Designing a nanobody against a YCII domain-containing protein

The site on this protein from a Rubrivivax bacterium poses a problem of mixed chemistry. It is largely helical, with small and greasy side chains lying right beside charged ones. A binder has to cover the nonpolar surface while accommodating those charges and the polar backbone groups around them.

Target sequence: MKEFILFMYNDALNAEAANDGEKWDNYFSNLHATGRFDGGSFIGLGLKFQKGQADQMSETDMDGIIRVRAESMAEAKVFLIGNPTYEAGGTVEIRELPRDE

Starting nanobody: QVQLVESGGGVVQAGGSLRLSCAASGSIRDIPVLAWYRQAPGNVRRLVAAISSRGALTNYEDSVRGRFTISRDNAENTVSLQMNSLKPEDTAIYYCNVSEDEEEDPRLLESWGQGTQVTVSS

Every structure and binding outcome here is a computer prediction, and none has been measured. Residues are numbered sequentially along each chain, without an antibody numbering scheme.

In the starting model, the nanobody's three binding loops (CDR1, CDR2 and CDR3) and part of its framework gather around the target's stretch from Ser72 to Ile81. Each trial mutates the parent sequence, meaning the best design so far, and is compared with it.

1. Up, down or flat: binding after Glu110→Leu? Prediction: Flat. In the parent, Glu110 of CDR3 forms a salt bridge with the target's Lys77. Leucine has no charge to offer and only grazes that lysine. Giving up the ion pair makes no clear difference, perhaps because water competes for both charges and leaves the bridge worth little overall. The parent sequence keeps Glu110.

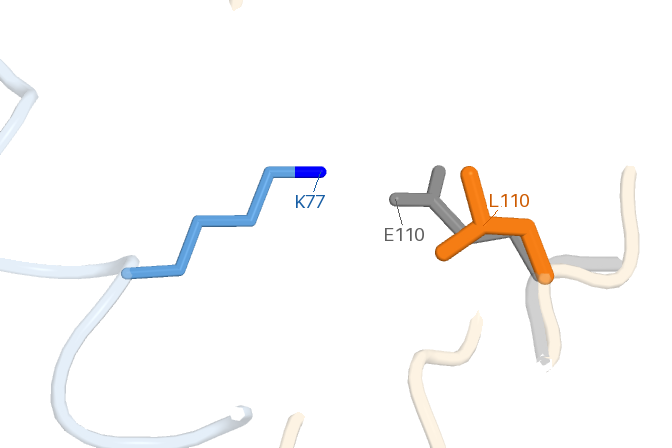
Glu110→Leu beside the target's Lys77, with the old side chain in gray, the new one in orange and target residues in blue. Only one of the repeated predictions is pictured each time, with dashes for its possible hydrogen bonds; only those that persist from model to model count as bonds in the text.

2. What is the effect of Asn59→Tyr on binding? Prediction: Negative. Asn59 of CDR2 rests against the target's Val78 and Ile81 and hydrogen-bonds to the backbone of both. Tyrosine still touches both residues but keeps only the bond to Ile81. Elsewhere, the binder's Leu57 loses the target's Val78 and Phe79, and its Pro32 loses Ala74, although its Asp101 gains contact with Met73. The bulky ring probably shifts the nanobody out of a fit that the compact amide allows. Asn59 stays.

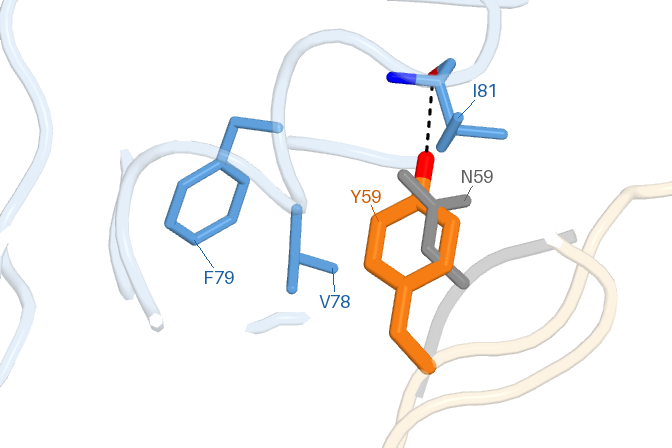
Asn59→Tyr with the target's Val78, Phe79 and Ile81.

3. Tighter, looser or the same binding with Leu57→Ala? Prediction: Much looser. Leu57 of CDR2 nestles among the target's Thr34, Glu75, Val78 and Phe79, bridging two helical segments. With alanine, the complex cannot be modelled reliably, so there are no new contacts to read. A lone methyl group is presumably too short to cover the mostly nonpolar patch that leucine fills. The mutation is dropped.

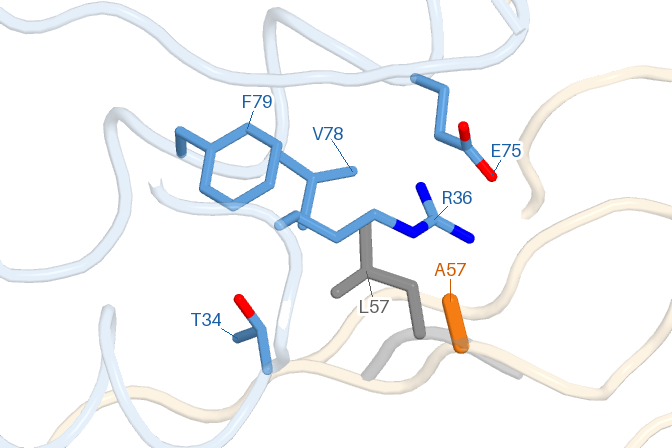
Leu57→Ala with the target's Thr34, Arg36, Glu75, Val78 and Phe79.

4. Good or bad for binding: Leu57→Gln? Prediction: Bad. Glutamine is close to leucine in size but ends in a polar amide. It gives up leucine's close fit and merely brushes the target's Thr34 and Arg36, while the binder's Asn59 loses its hydrogen bond to the backbone of target Val78. This suggests that reach alone is insufficient, since an amide gains little from facing valine and phenylalanine. The parent is unchanged.

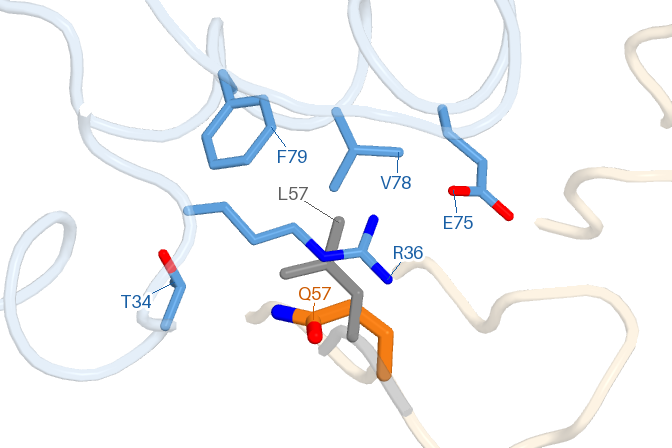
Leu57→Gln with the target's Thr34, Arg36, Glu75, Val78 and Phe79.

5. Does Leu57→Tyr send binding up, send it down or leave it flat? Prediction: Down. Tyrosine preserves leucine's contacts with the target's Thr34, Val78 and Phe79 but loses the one with Glu75. In CDR3, the binder's Asp101 picks up the target's Met73. The ring supplies nonpolar surface, yet a large, flat group apparently suits this spot less well than leucine's forked tip. Leu57 is retained.

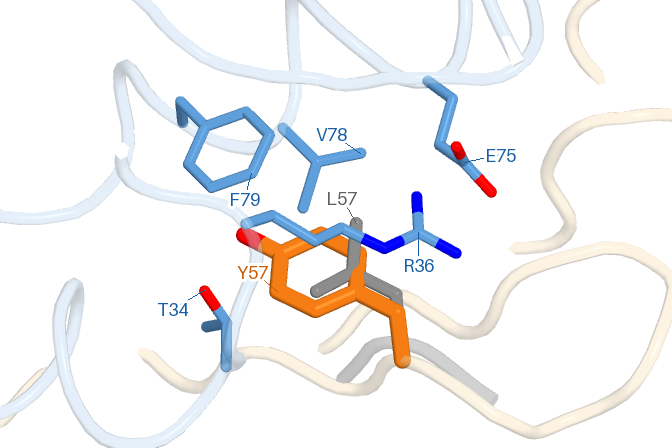
Leu57→Tyr with the target's Thr34, Arg36, Glu75, Val78 and Phe79.

6. How does Leu34→Ala/Ser99→Met affect binding? Prediction: Positive. The binder's position 34, in CDR1, has no lasting contact with the target as either leucine or alanine. Ser99 of CDR3 only skims the target's Ala74 and Lys77, whereas methionine settles against Lys77. A flexible, nonpolar side chain can lie along the hydrocarbon part of a lysine, which may help, and the smaller residue at 34 could alter how the loops sit. Neither mutation is tested alone, so the gain belongs to the pair. Both enter the parent sequence.

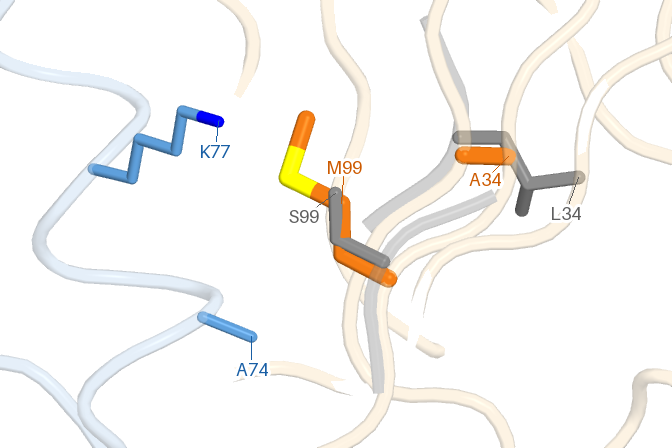
Leu34→Ala/Ser99→Met with the target's Ala74 and Lys77.

7. What is the verdict on Pro32→Leu/Leu108→Ile: tighter, looser or the same? Prediction: Much looser. In the parent, Pro32 of CDR1 sits against the target's Ala74, and Leu108 of CDR3 covers Met73 and Ala74. The double mutant yields no trustworthy arrangement of the two proteins. Both replacements are nonpolar, so shape is the likelier problem: losing proline frees the loop backbone, and isoleucine moves a branch closer to the main chain. Either change, or both, could be responsible, and neither is kept.

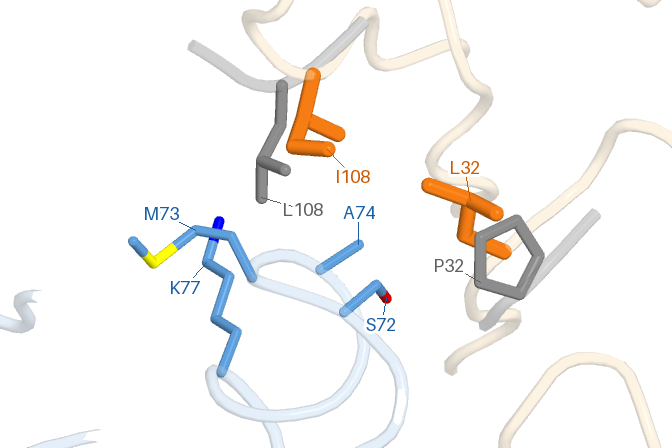
Pro32→Leu/Leu108→Ile with the target's Ser72, Met73, Ala74 and Lys77.

8. Is Pro32→Asn/Asp101→Val good or bad for binding? Prediction: Very bad. Asparagine at 32 lets go of proline's contact with the target's Ala74. Asp101 of CDR3 hydrogen-bonds to the target's Ser72 and to the backbone of Met73 and Ala74, where a helix begins. Free backbone NH groups at the start of a helix are natural partners for a carboxylate. Valine touches all three residues but makes none of those bonds. That is a plausible cost, though it cannot be separated from the loss of the proline. The parent keeps both original residues.

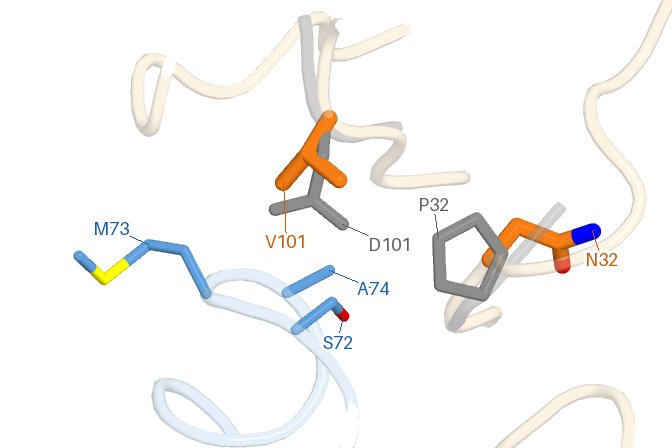
Pro32→Asn/Asp101→Val with the target's Ser72, Met73 and Ala74.

9. Binding after Asp30→Gly: up, down or flat? Prediction: Flat. The binder's Asp30 lies in CDR1 but does not engage the target in any consistent way, and neither does glycine. Removing the charge and loosening the backbone here seem to matter little, as fits a position outside the contact surface. Asp30 stays in the parent.

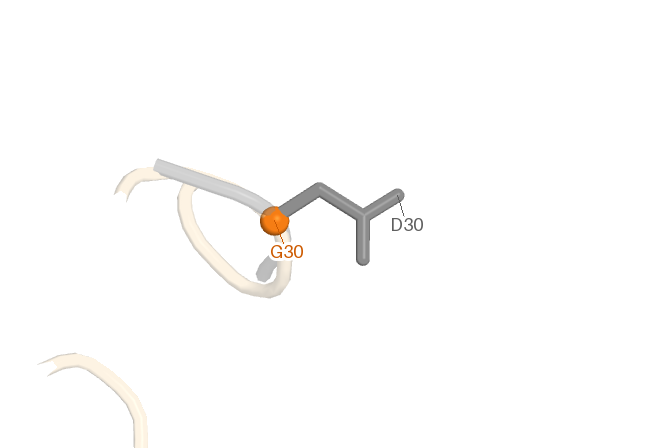
Asp30→Gly, with no target residue near enough to draw.

10. What effect does Arg54→Asp have on binding? Prediction: Positive. This mutation reverses a charge in CDR2, at a position where neither side chain holds on to the target. Elsewhere, the binder's Met99 loses its contact with target Lys77, and its Asp101 no longer presses against Ser72. The contacts therefore do not explain the gain. A change in loop preference or in longer-range electrostatics is possible, but unproven. Asp54 joins Ala34 and Met99 in the parent sequence.

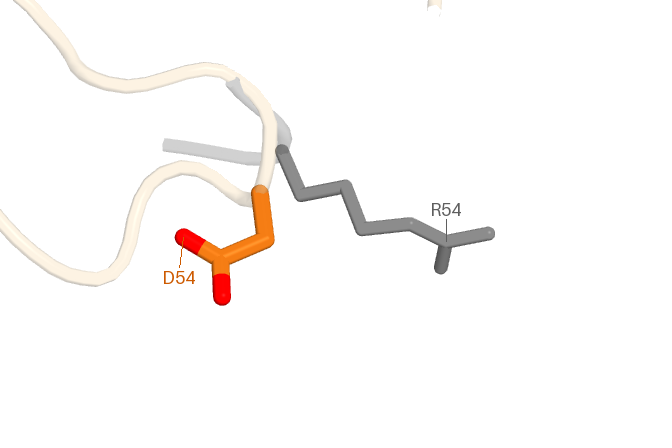
Arg54→Asp, with no target residue within drawing range.

11. Tighter, looser or the same: what is the verdict on Leu57→Ile? Prediction: Much looser. Isoleucine has the same atoms as leucine, yet it leaves the target's Thr34, Glu75, Val78 and Phe79 and leans on Arg36 instead. The binder's Asp54 ends up near the like charge of target Glu75. CDR3 contacts shift too: Met99 regains the target's Lys77 as Leu108 loses it, and Asp101 presses against the target's Met73 instead of Ala74. Branching next to the backbone probably keeps isoleucine from reaching into the patch as leucine does. The mutation is discarded.

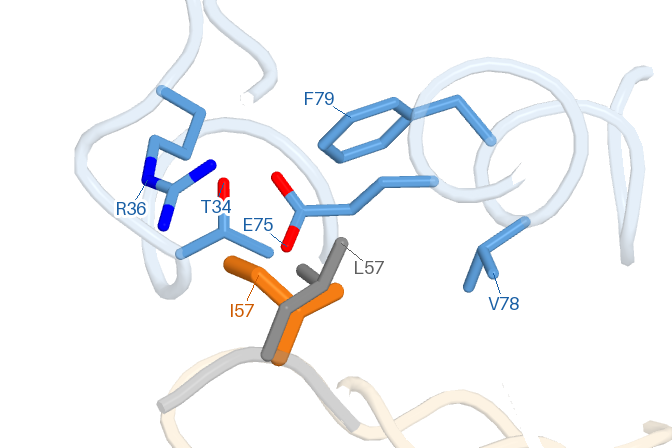
Leu57→Ile with the target's Thr34, Arg36, Glu75, Val78 and Phe79.

12. Good or bad for binding: Leu57→Lys? Prediction: Very bad. Lysine forms a salt bridge with the target's Glu75 and lies against Arg36, but abandons leucine's contacts with Thr34, Val78 and Phe79. Nearby, the binder's Ser52 parts from target Glu75, and its Asn59 loses the backbone bond to Val78, while its Asp101 regains close contact with Ser72. The new ion pair appears to be poor compensation for uncovering the nonpolar patch and unsettling CDR2. Leu57 remains.

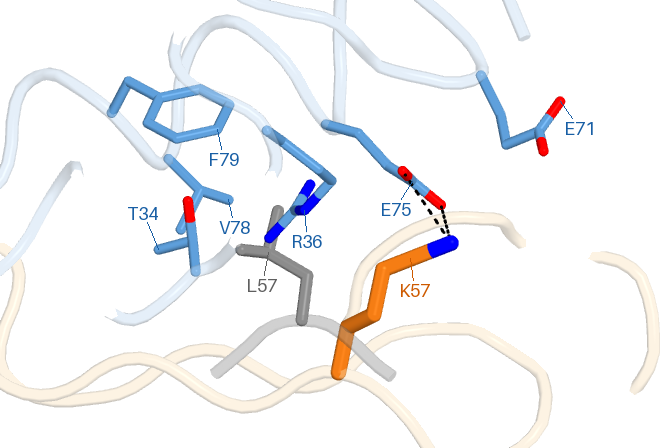
Leu57→Lys with the target's Thr34, Arg36, Glu71, Glu75, Val78 and Phe79.

13. Up, down or flat: binding after Asn59→Leu/Asp101→Tyr? Prediction: Far down. These mutations replace both of the residues that hydrogen-bond to the target's backbone, Asn59 at Val78 and Ile81, and Asp101 at Met73 and Ala74. No dependable bound structure emerges. Leucine's side chain cannot make such bonds, and tyrosine is much bulkier than aspartate and lacks its charge. The result is consistent with a need for small polar groups at these positions, but it does not show which loss matters more. Both mutations are set aside.

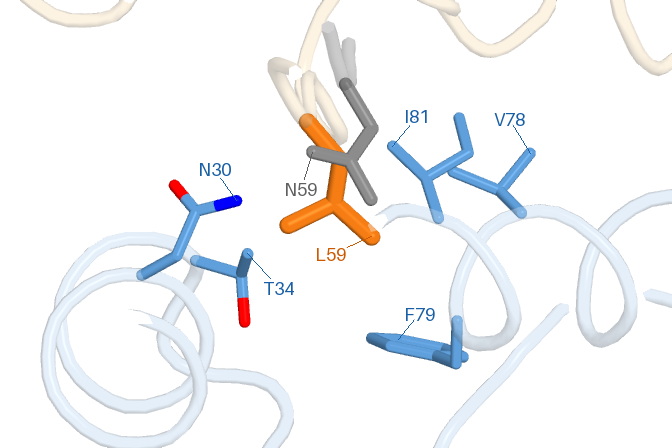
Asn59→Leu with the target's Asn30, Thr34, Val78, Phe79 and Ile81.

14. What does Asp105→Thr do to binding? Prediction: Neutral. Position 105 lies in CDR3 between Asp101 and Leu108, which both touch the target, but it makes no persistent contact as aspartate or as threonine. Its negative charge seems dispensable, probably because it has no partner across the interface. The parent keeps Asp105.

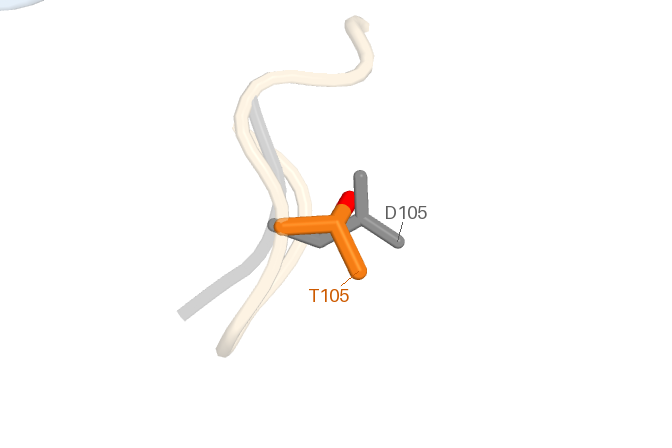
Asp105→Thr, with no target residue close enough to show.

15. Does Arg29→Glu make binding tighter, looser or the same? Prediction: About the same. Both arginine and glutamate stay clear of the target at this CDR1 position. The switch from positive to negative resembles the one at position 54 but brings no similar gain, which argues against a simple preference for a more negative nanobody. Arg29 is retained.

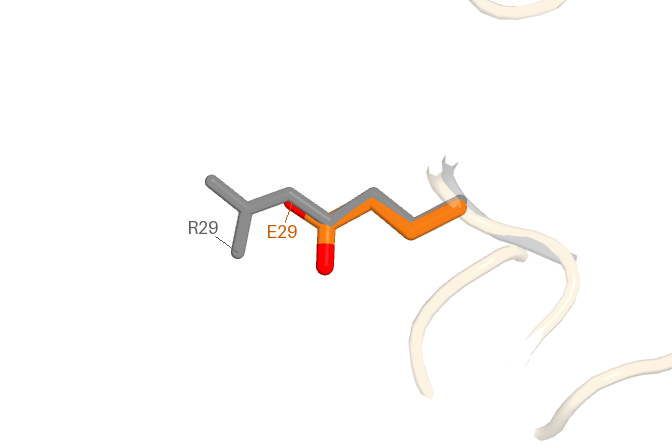
Arg29→Glu, with no target residue near enough to appear.

16. Is Ala56→Glu good or bad for binding? Prediction: Neither good nor bad. Ala56 of CDR2 makes only glancing contact with the target's Arg36. Glutamate could in principle pair with that arginine, but in the model it forms no stable contact at all. Placing an opposite charge nearby evidently does not ensure a salt bridge. The parent keeps Ala56.

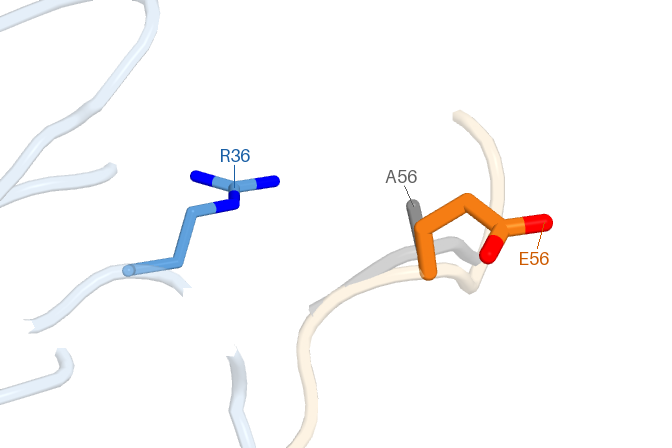
Ala56→Glu with the target's Arg36.

The best design overall comes from trial 10 and carries Leu34→Ala/Arg54→Asp/Ser99→Met. It is predicted to bind far better than the starting nanobody, although its modelled interface is only moderately certain.

Final sequence: QVQLVESGGGVVQAGGSLRLSCAASGSIRDIPVAAWYRQAPGNVRRLVAAISSDGALTNYEDSVRGRFTISRDNAENTVSLQMNSLKPEDTAIYYCNVMEDEEEDPRLLESWGQGTQVTVSS

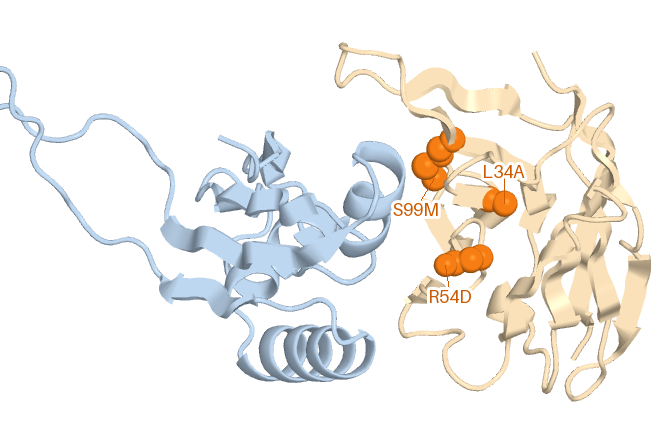
The whole final complex, with the target in pale blue, the binder in pale orange and the side chains that differ from the start as orange spheres.

None of the three new residues is among the steady contacts of the final model, so their benefit may be indirect. Most starting contacts persist. In addition, the binder's Leu108 now reaches target Lys77, and its framework Arg46 forms a salt bridge with target Glu87, while the starting hydrogen bond from binder Tyr37 to target Lys77 is no longer seen.

What does this target want from a binder? Above all, the predictions favor leucine at binder position 57, fitted among the target's Thr34, Glu75, Val78 and Phe79. Smaller, polar, aromatic, charged and differently branched replacements all fare worse. The predictions also favor compact hydrogen-bonding residues facing the target's backbone: Asn59 at Val78 and Ile81, and Asp101 at the helix start formed by Ser72, Met73 and Ala74. The binder's Pro32 and Leu108 supply nonpolar cover around target Ala74 and are best kept, although the evidence for them and for Asp101 comes only from paired mutations. The binder's Val33, Leu47 and Ala50, untested here, extend that cover along the target's Val78 and Ile81.

Away from these anchors, the predictions favor Ala34 with Met99, and Asp54, and they tolerate the changes tried at binder positions 29, 30, 56, 105 and 110. The moves to avoid are crowding position 59 with a ring, giving up backbone hydrogen bonds, and trading a well-fitted nonpolar side chain for a salt bridge.